How does a binder take hold of a surface where greasy and polar groups sit side by side? This site offered a phenylalanine and a proline to cover, along with threonines, charged side chains and backbone groups that need partners if they give up water. The target was leucine-rich repeat-containing protein 20-like from Elasmobranchii, possibly a single domain of it, and the binder was a nanobody. Every structure and binding effect I describe was computed rather than measured.

Here is the target sequence: MAKDAARVARIVNETVEEGKNSLDLSNCKLTTFPVALFKVMKNVVANIHVISLENNELKLISGEFMTNFNQVRELNLAGNYLNHLPDEVKSLAHLTSINLARNKFSVFPHQLTELTTLETINLEENQITEIPVDSLASMPFLKLLNMKSNPLSSDSQRTQQSVLTFELLTRDE

And here is the starting nanobody: QLQLVESGGGLVQAGGSMRLSCAASRNDKLLKFGWHRQAPGKQRELVAKIEGEFTDYADSVKGRFTISRDNTKNTVYLQMNSLKVEDTAVYYCAAVERELQKHYWGQGTQVTVSS

Modelled complex:
């Protein structure tokens, strides 16, 4: 607890003082993204293009996080307890890569199909049964969807790569 | 409402070259452009993309196709060299308008490569 809070504070201070373009708060035992960080980072959020919150204890990620870090290109939320995304995720107008592996999604987070700049989506190790193939196929830059280790329905498992506009991973290796 | 209009397609012999154009009705808000193609009986595939100075290509066209952008003409080009019969397809331009999270498709232009 105290070591994790000190680590977060050090990382944030370094990011602010050095003008970094990435924020790595992985493995910090975060249960929420601390709202105080929005004020501390107010003058540098526009520079942040890469964020990792991997391997924390997040049950949600706020709309305020999305609207503040709207310049992010790569977002890693893997290894949390997320089961939905806020609609404000559409504020991420530059997002090319999102990692949601090892979370608690039971329904495909439909907001991702509205993020037209996305190139890669990782949803490995969730509890999703259906893939919205038609909505995903309309995304002009999507190249990879990782759905390995999901309890996909028979219809979703039978989706052939030859009829998709993107690479779909469903088989564990 | 942004509109994309492709042109430049037609018939070409294998080994030949062709340049496609994609004219946008406006261009100051567009973030990323792509060229896609759809061969008969196949799904649409992305063959080239451009965002700022960064370009990327499908392996099947790398070294033969070049995407470029002329902001003064609101136009994106696809230069296609060393064409193969396998390149026969309808070619579509796509663009993404970042602030509104909107994407747009052109109507397509036919490219036919004869042996």
């Amino acid at each position: 607890m105290a070591k994790d809070a000190a680590r977060v504070a050090r990382i944030v201070n370094e990011t602010v003082e050095e003008g970094k373009n990435s924020l790595d708060l992985s493995n910090c035992k975060l249960t929420t993204f601390p709202v105080a960080l929005f004020k501390v980072m107010k003058n540098v959020v526009a520079n942040i293009h890469v964020i990792s919150l991997e391997n924390n204890e997040l049950k949600l990620i706020s709309g305020e996080f999305m609207t503040n870090f709207n310049q992010v290109r790569e977002l890693n939320l893997a290894g949390n307890y997320l089961n939905h995304l806020p609609d404000e995720v559409k504020s991420l107008a530059h997002l090319t890569s999102i990692n949601l592996a090892r979370n608690k999604f039971s329904v495909f987070p439909h907001q991702l199909t509205e993020l037209t700049t996305l190139e890669t989506i990782n949803l490995e190790e969730n509890q999703i049964t259906e893939i919205p193939v038609d909505s995903l196929a309309s995304m002009p830059f999507l190249k990879l969807l990782n759905m390995k280790s999901n309890p996909l329905s028979s219809d979703s498992q039978r989706t052939q790569q030859s009829v998709l506009t993107f690479e779909l991973l469903t088989r564990d290796e | 409402q942004l509109q994309l209009v492709e042109s430049g397609g037609g018939l070409v012999q294998a080994g030949g070259s062709m340049r496609l154009s994609c004219a946008a009705s406006r261009n100051d808000k567009l973030l990323k452009f792509g060229w896609h193609r759809q061969a008969p009986g196949k799904q649409r595939e992305l063959v080239a993309k451009i965002e700022g100075e960064f370009t990327d290509y499908a392996d099947s066209v790398k070294g033969r196709f070049t995407i470029s952008r002329d902001n003064t003409k609101n136009t994106v080009y696809l230069q296609m060299n060393s064409l193969k019969v396998e390149d026969t397809a309808v070619y579509y331009c796509a663009a993404v308008e970042r602030e509104l999270q909107k994407h747009y498709w052109g109507q397509g232009t036919q490219v036919t490569v004869s042996s």

I number each chain sequentially, without an antibody scheme. In the starting model, the binder's Lys32 in CDR1 and Lys49 in CDR2 formed salt bridges with the target's Glu119, although Lys49 also lay near the like charge of target Lys143. Both binder lysines joined Leu46 and Val96 around target Phe141. The binder's His36, His103 and Trp105 rested against target Pro140, while its Gln101 hydrogen-bonded to target Thr116.

The prediction for V96N placed it below the starting design. Val96, in the binder's CDR3, had lain against the target's Thr116 and Phe141, and with asparagine there the model found no reliable pose. My inference is that a polar amide was a poor replacement for a compact hydrocarbon beside an aromatic ring.

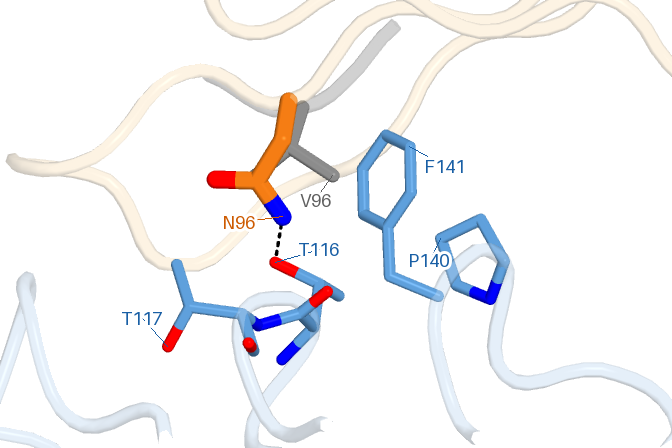
V96N is shown with target Thr116, Thr117, Pro140 and Phe141, with the old side chain gray, the new one orange and the target's residues blue. Each close-up shows one of several predicted models, with close polar atoms joined by dashes; the discussion ignores those that don't recur across predictions.

F33R was predicted to be unfavorable for binding. The binder's Phe33, in CDR1, had only grazed target Phe141, and the arginine variant could not be placed with confidence. So light a contact explains little, though the ring may have helped support the loop carrying Lys32.

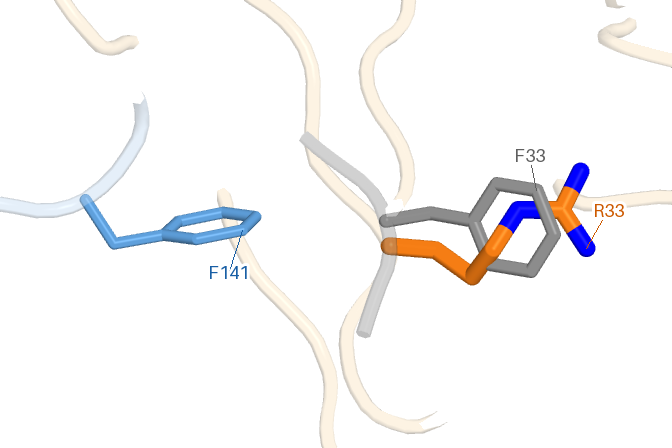
F33R is shown beside target Phe141.

Upon Q101Y, the modelled complex formed less readily. Gln101 in CDR3 had packed against target Leu115 and hydrogen-bonded to both the backbone and the side chain of target Thr116. Tyrosine gave no dependable pose, perhaps because a rigid ring could not reproduce the bonds of a flexible amide.

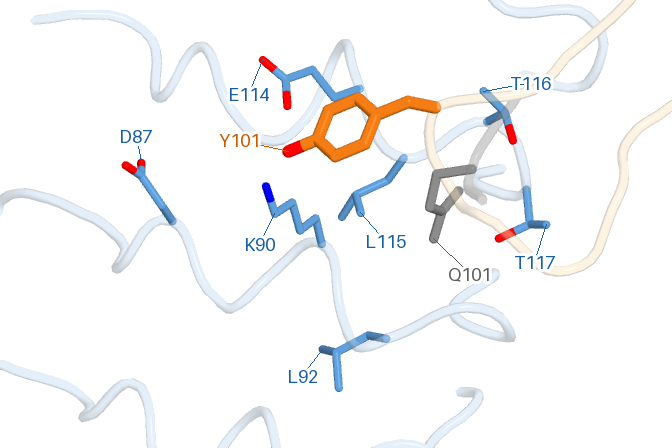
Q101Y is laid onto the earlier design's pose, among target residues including Lys90, Leu115 and Thr116.

With G34W, the computed association seemed to deteriorate. The binder's Gly34, in CDR1, had just brushed target Phe141, and the variant's position on the target was uncertain. Glycine has no side chain, so a tryptophan may have intruded on space the target needed for its approach.

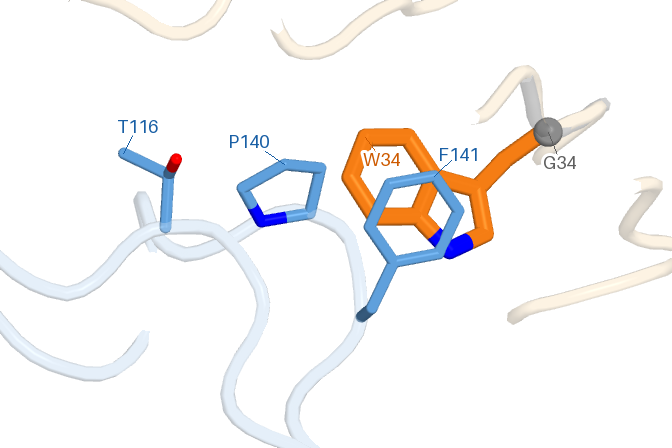
G34W is laid onto the earlier design's pose, with target Thr116, Pro140 and Phe141.

The calculation ranked Q101T below the starting design. It yielded no trustworthy arrangement to compare with glutamine's hold on target Leu115 and Thr116. Threonine can hydrogen-bond, but it is short and branched. Taken with tyrosine, it suggested that a hydroxyl was no substitute for the reach and geometry of this amide.

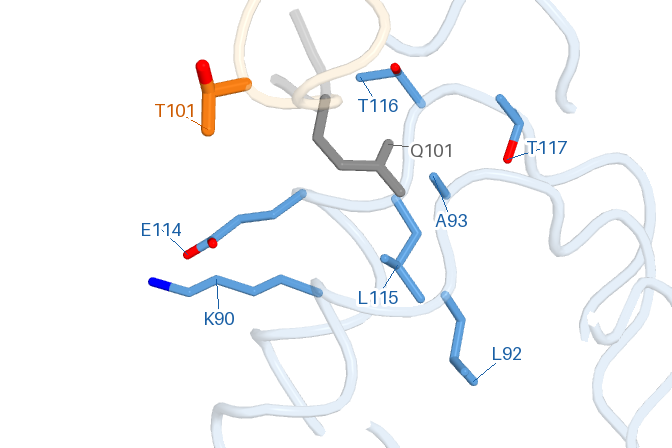
Q101T is shown among target residues including Lys90, Leu115 and Thr116.

G34V came out as unfavorable for predicted binding. Glycine's faint contact with target Phe141 gave way to a complex the model could not settle. Valine is much smaller than tryptophan, so either there was very little room, or the binder's backbone needed glycine's conformational freedom.

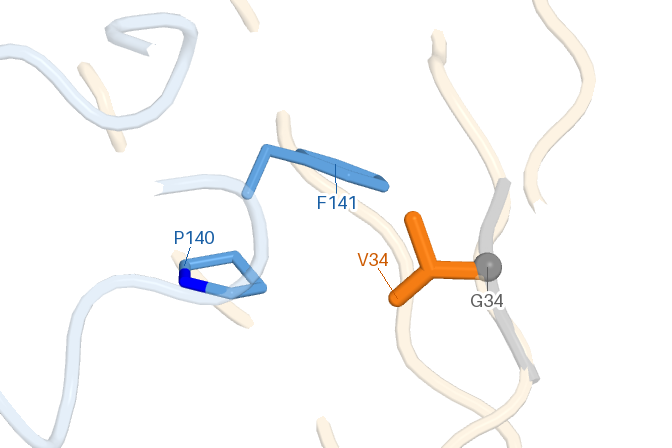
G34V is overlaid on the earlier design's pose, beside target Pro140 and Phe141.

After E51Y, the complex was expected to form less readily. Glu51, in CDR2, had made only glancing contact with target Arg73, and the tyrosine variant had no well-defined pose. Removing a negative charge near an arginine may have cost some attraction, although there had been no steady salt bridge to lose.

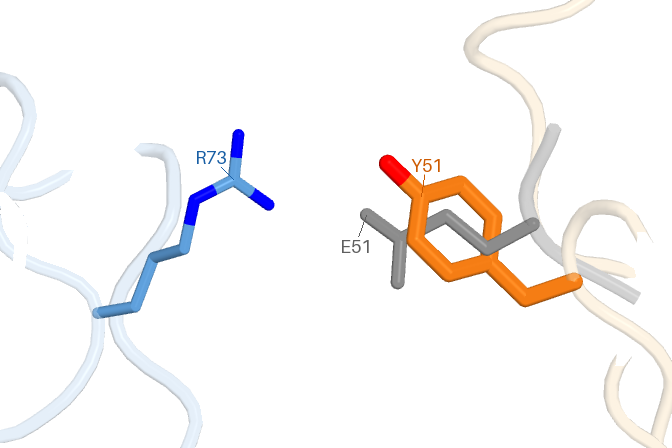
E51Y is shown beside target Arg73.

With G34H, association appeared to weaken in the model. Where glycine had skimmed target Phe141, histidine produced no convincing fit. Its ring can stack or hydrogen-bond, but I suspect that neither ability mattered if the position could not accommodate a side chain.

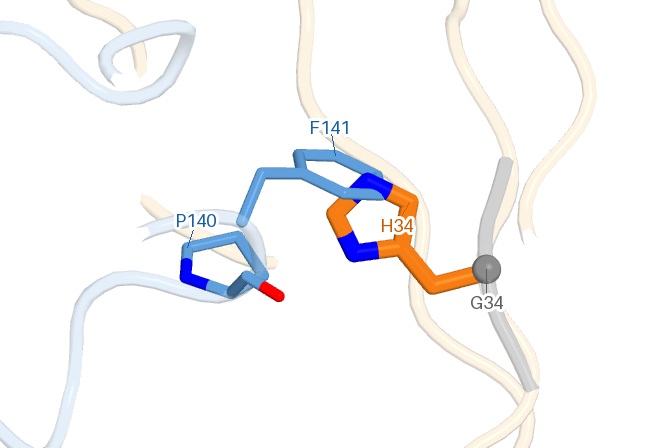
G34H is laid onto the earlier design's pose, with target Pro140 and Phe141.

G34Y was computed to rank below the starting design, which remained the best design so far. Tyrosine might have seemed a natural partner for target Phe141, which glycine had hardly reached, yet no credible pose emerged. A sparse contact did not necessarily mean a cavity waiting to be filled.

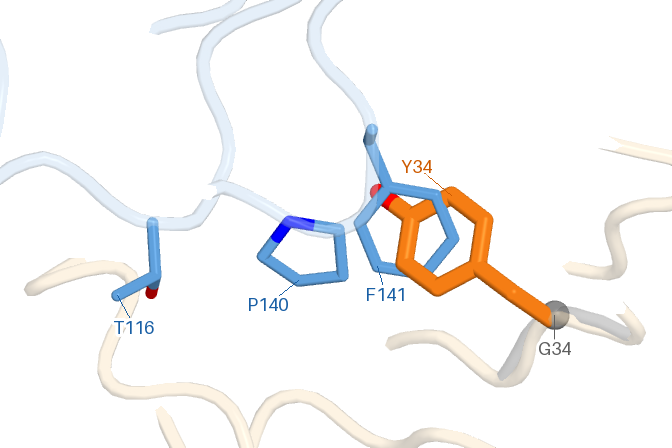
G34Y is overlaid on the earlier design's pose, with target Thr116, Pro140 and Phe141.

K102Q was predicted to be about neutral for binding and was not carried forward. At this CDR3 position, lysine and glutamine alike only brushed target Thr116, so the charge seemed to matter little. Elsewhere, the binder's Lys32 gained a hydrogen bond to the backbone of target Thr117, without any clear benefit.

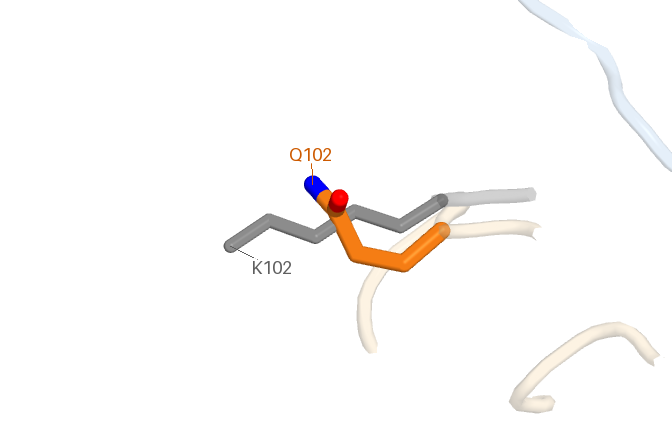
K102Q is shown with no target residue close enough to draw.

Upon R98M, the modelled complex formed more readily, and this variant became the best design so far. Arg98, in CDR3, had rested on the target's Ala93 and His94, whereas methionine lay against its Thr117. Methionine keeps a long, flexible chain without the charge, so it could plausibly cover the threonine's nonpolar surface at a lower cost in shed water.

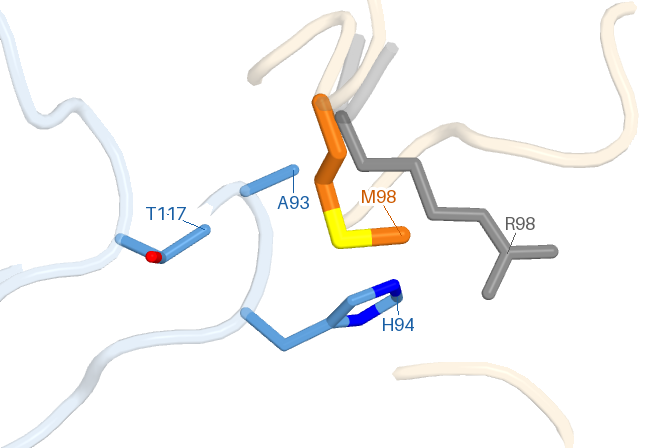
R98M is shown with target Ala93, His94 and Thr117.

With Q101Y added to the Met98 design, predicted association deteriorated sharply. In this background, the binder's Gln101 had hydrogen-bonded to the backbone of target Lys90, besides its bonds to Thr116 and its packing on Leu115. Tyrosine again left the pose unresolved, strengthening the inference that the amide tied CDR3 to the target's main chain.

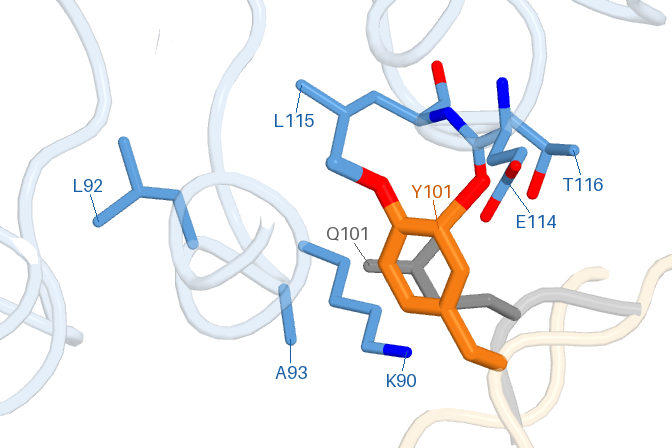
Q101Y is shown among target residues including Lys90, Leu92, Leu115 and Thr116.

The prediction put V96I far below the best design so far. Valine had fitted against target Thr116 and Phe141, while isoleucine, only one carbon larger, could not be placed reliably. Since both a polar replacement and a greasier one had lost ground, this position probably depended on size and shape as well as hydrophobicity.

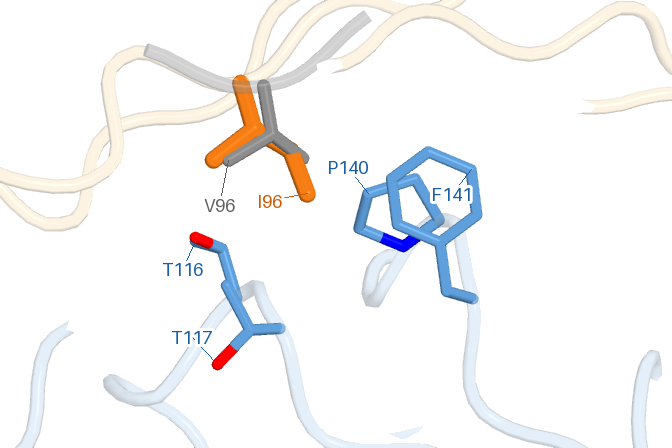
V96I is shown with target Thr116, Thr117, Pro140 and Phe141.

E97N was strongly favorable for predicted binding, and it joined R98M in the best design so far. Glu97, in CDR3, had made no lasting contact with the target, and asparagine only grazed target Thr116. The binder's Gln101, however, gained packing against target Lys90. Those small changes do not fully explain so large a gain; losing the charge or shortening the side chain may have helped the loop settle.

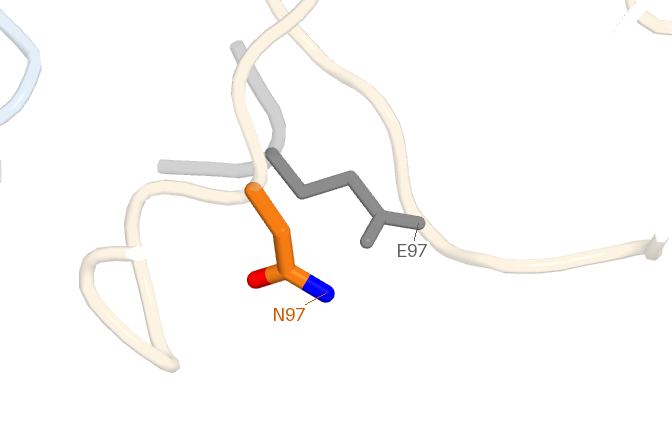
E97N is shown with no target residue near enough to draw.

Upon K32L, the complex was predicted to form far less readily. Leucine kept this CDR1 position's packing against target Phe141 but lost the salt bridge to target Glu119, and the binder's Gln43 also came away from target Leu164. Lysine apparently did two jobs, covering the ring with its hydrocarbon stem and pairing with the carboxylate through its charged tip. Leucine could do only the first.

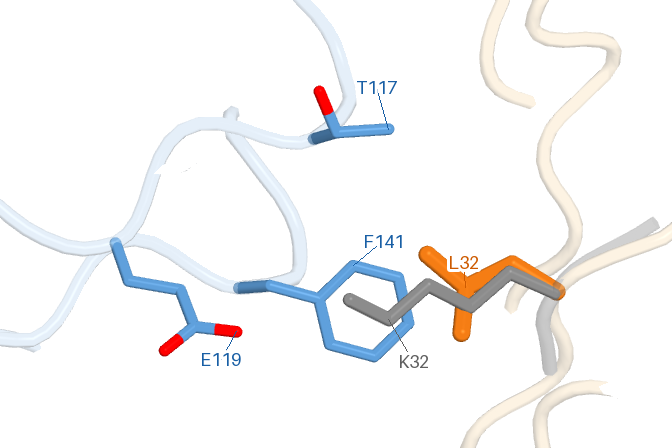
K32L is shown with target Thr117, Glu119 and Phe141.

With G34M, the computed association seemed to deteriorate badly. Glycine had still been in light contact with target Phe141, and methionine gave no secure pose. A flexible chain had now lost out just as the rings and branched valine had, consistent with tight space or a backbone that needed glycine.

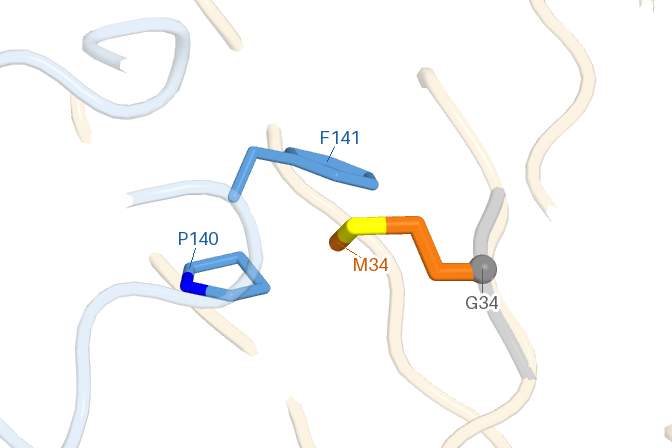
G34M is laid onto the earlier design's pose, beside target Pro140 and Phe141.

The calculation placed L31D above the best design so far, and it was kept alongside E97N and R98M. Neither leucine nor aspartate at this CDR1 position made a persistent contact with the target, although the binder's framework Gln43 gained packing on target Thr165. The contacts left the cause unclear. Aspartate may have suited the surrounding water or the loop's shape better.

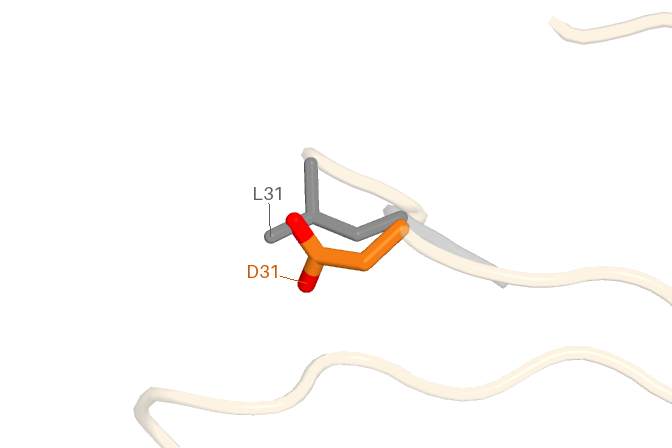
L31D is shown with no target residue close enough to draw.

A94G was predicted to be strongly unfavorable for binding. Ala94, at the base of CDR3, had lightly touched target Pro140, and glycine lost that contact. This seems too small a loss to explain the result alone, so the methyl group may also have braced the binder or restrained its backbone.

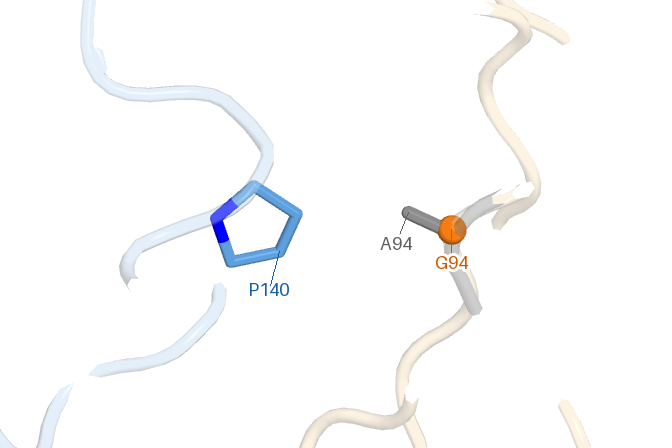
A94G is shown beside target Pro140.

The best design overall was therefore L31D+E97N+R98M, which ranked far above the start and had a confidently predicted interface.

Here is its sequence: QLQLVESGGGLVQAGGSMRLSCAASRNDKLDKFGWHRQAPGKQRELVAKIEGEFTDYADSVKGRFTISRDNTKNTVYLQMNSLKVEDTAVYYCAAVNMELQKHYWGQGTQVTVSS

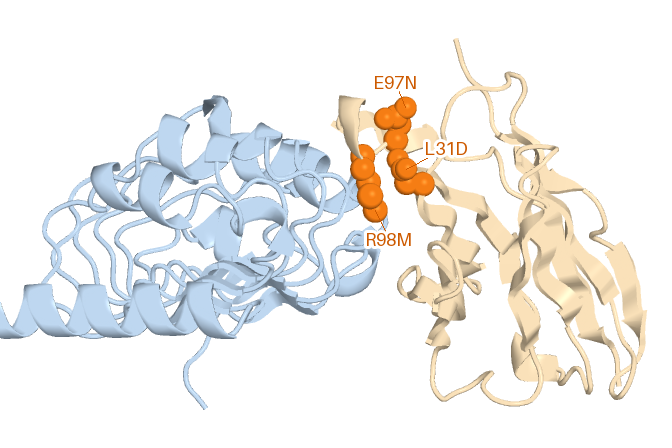
The whole final complex is shown with the target pale blue, the binder pale orange and the side chains of L31D+E97N+R98M as orange spheres.

So what did this target want from a binder? The predictions favored a close fit around its Pro140 and Phe141, with polar partners nearby. In the final model, the binder's Leu46 and Val96 covered Phe141, as did Lys32 and Lys49, which also paired with target Glu119. The binder's His36, His103 and Trp105 packed against Pro140 and hydrogen-bonded to the target backbone there or at Ser138. Its Gln101 bonded to the backbone of target Lys90, Leu92 and Thr116, and its Gln43 to that of target Leu164 and Phe166.

Of those binder positions, substitutions tested only 32, 96 and 101, where the predictions favored a long positive side chain, a compact valine and a long amide, respectively. They also favored uncharged methionine at binder position 98, against target Ala93 and Thr117, with asparagine at 97 and aspartate at 31 probably helping indirectly. They disfavored putting arginine in place of the binder's Phe33 or tyrosine in place of its Glu51, removing the methyl of Ala94, and every side chain tried at Gly34. On this surface, predicted binding improved when the central contacts were preserved and the residues around them were adjusted.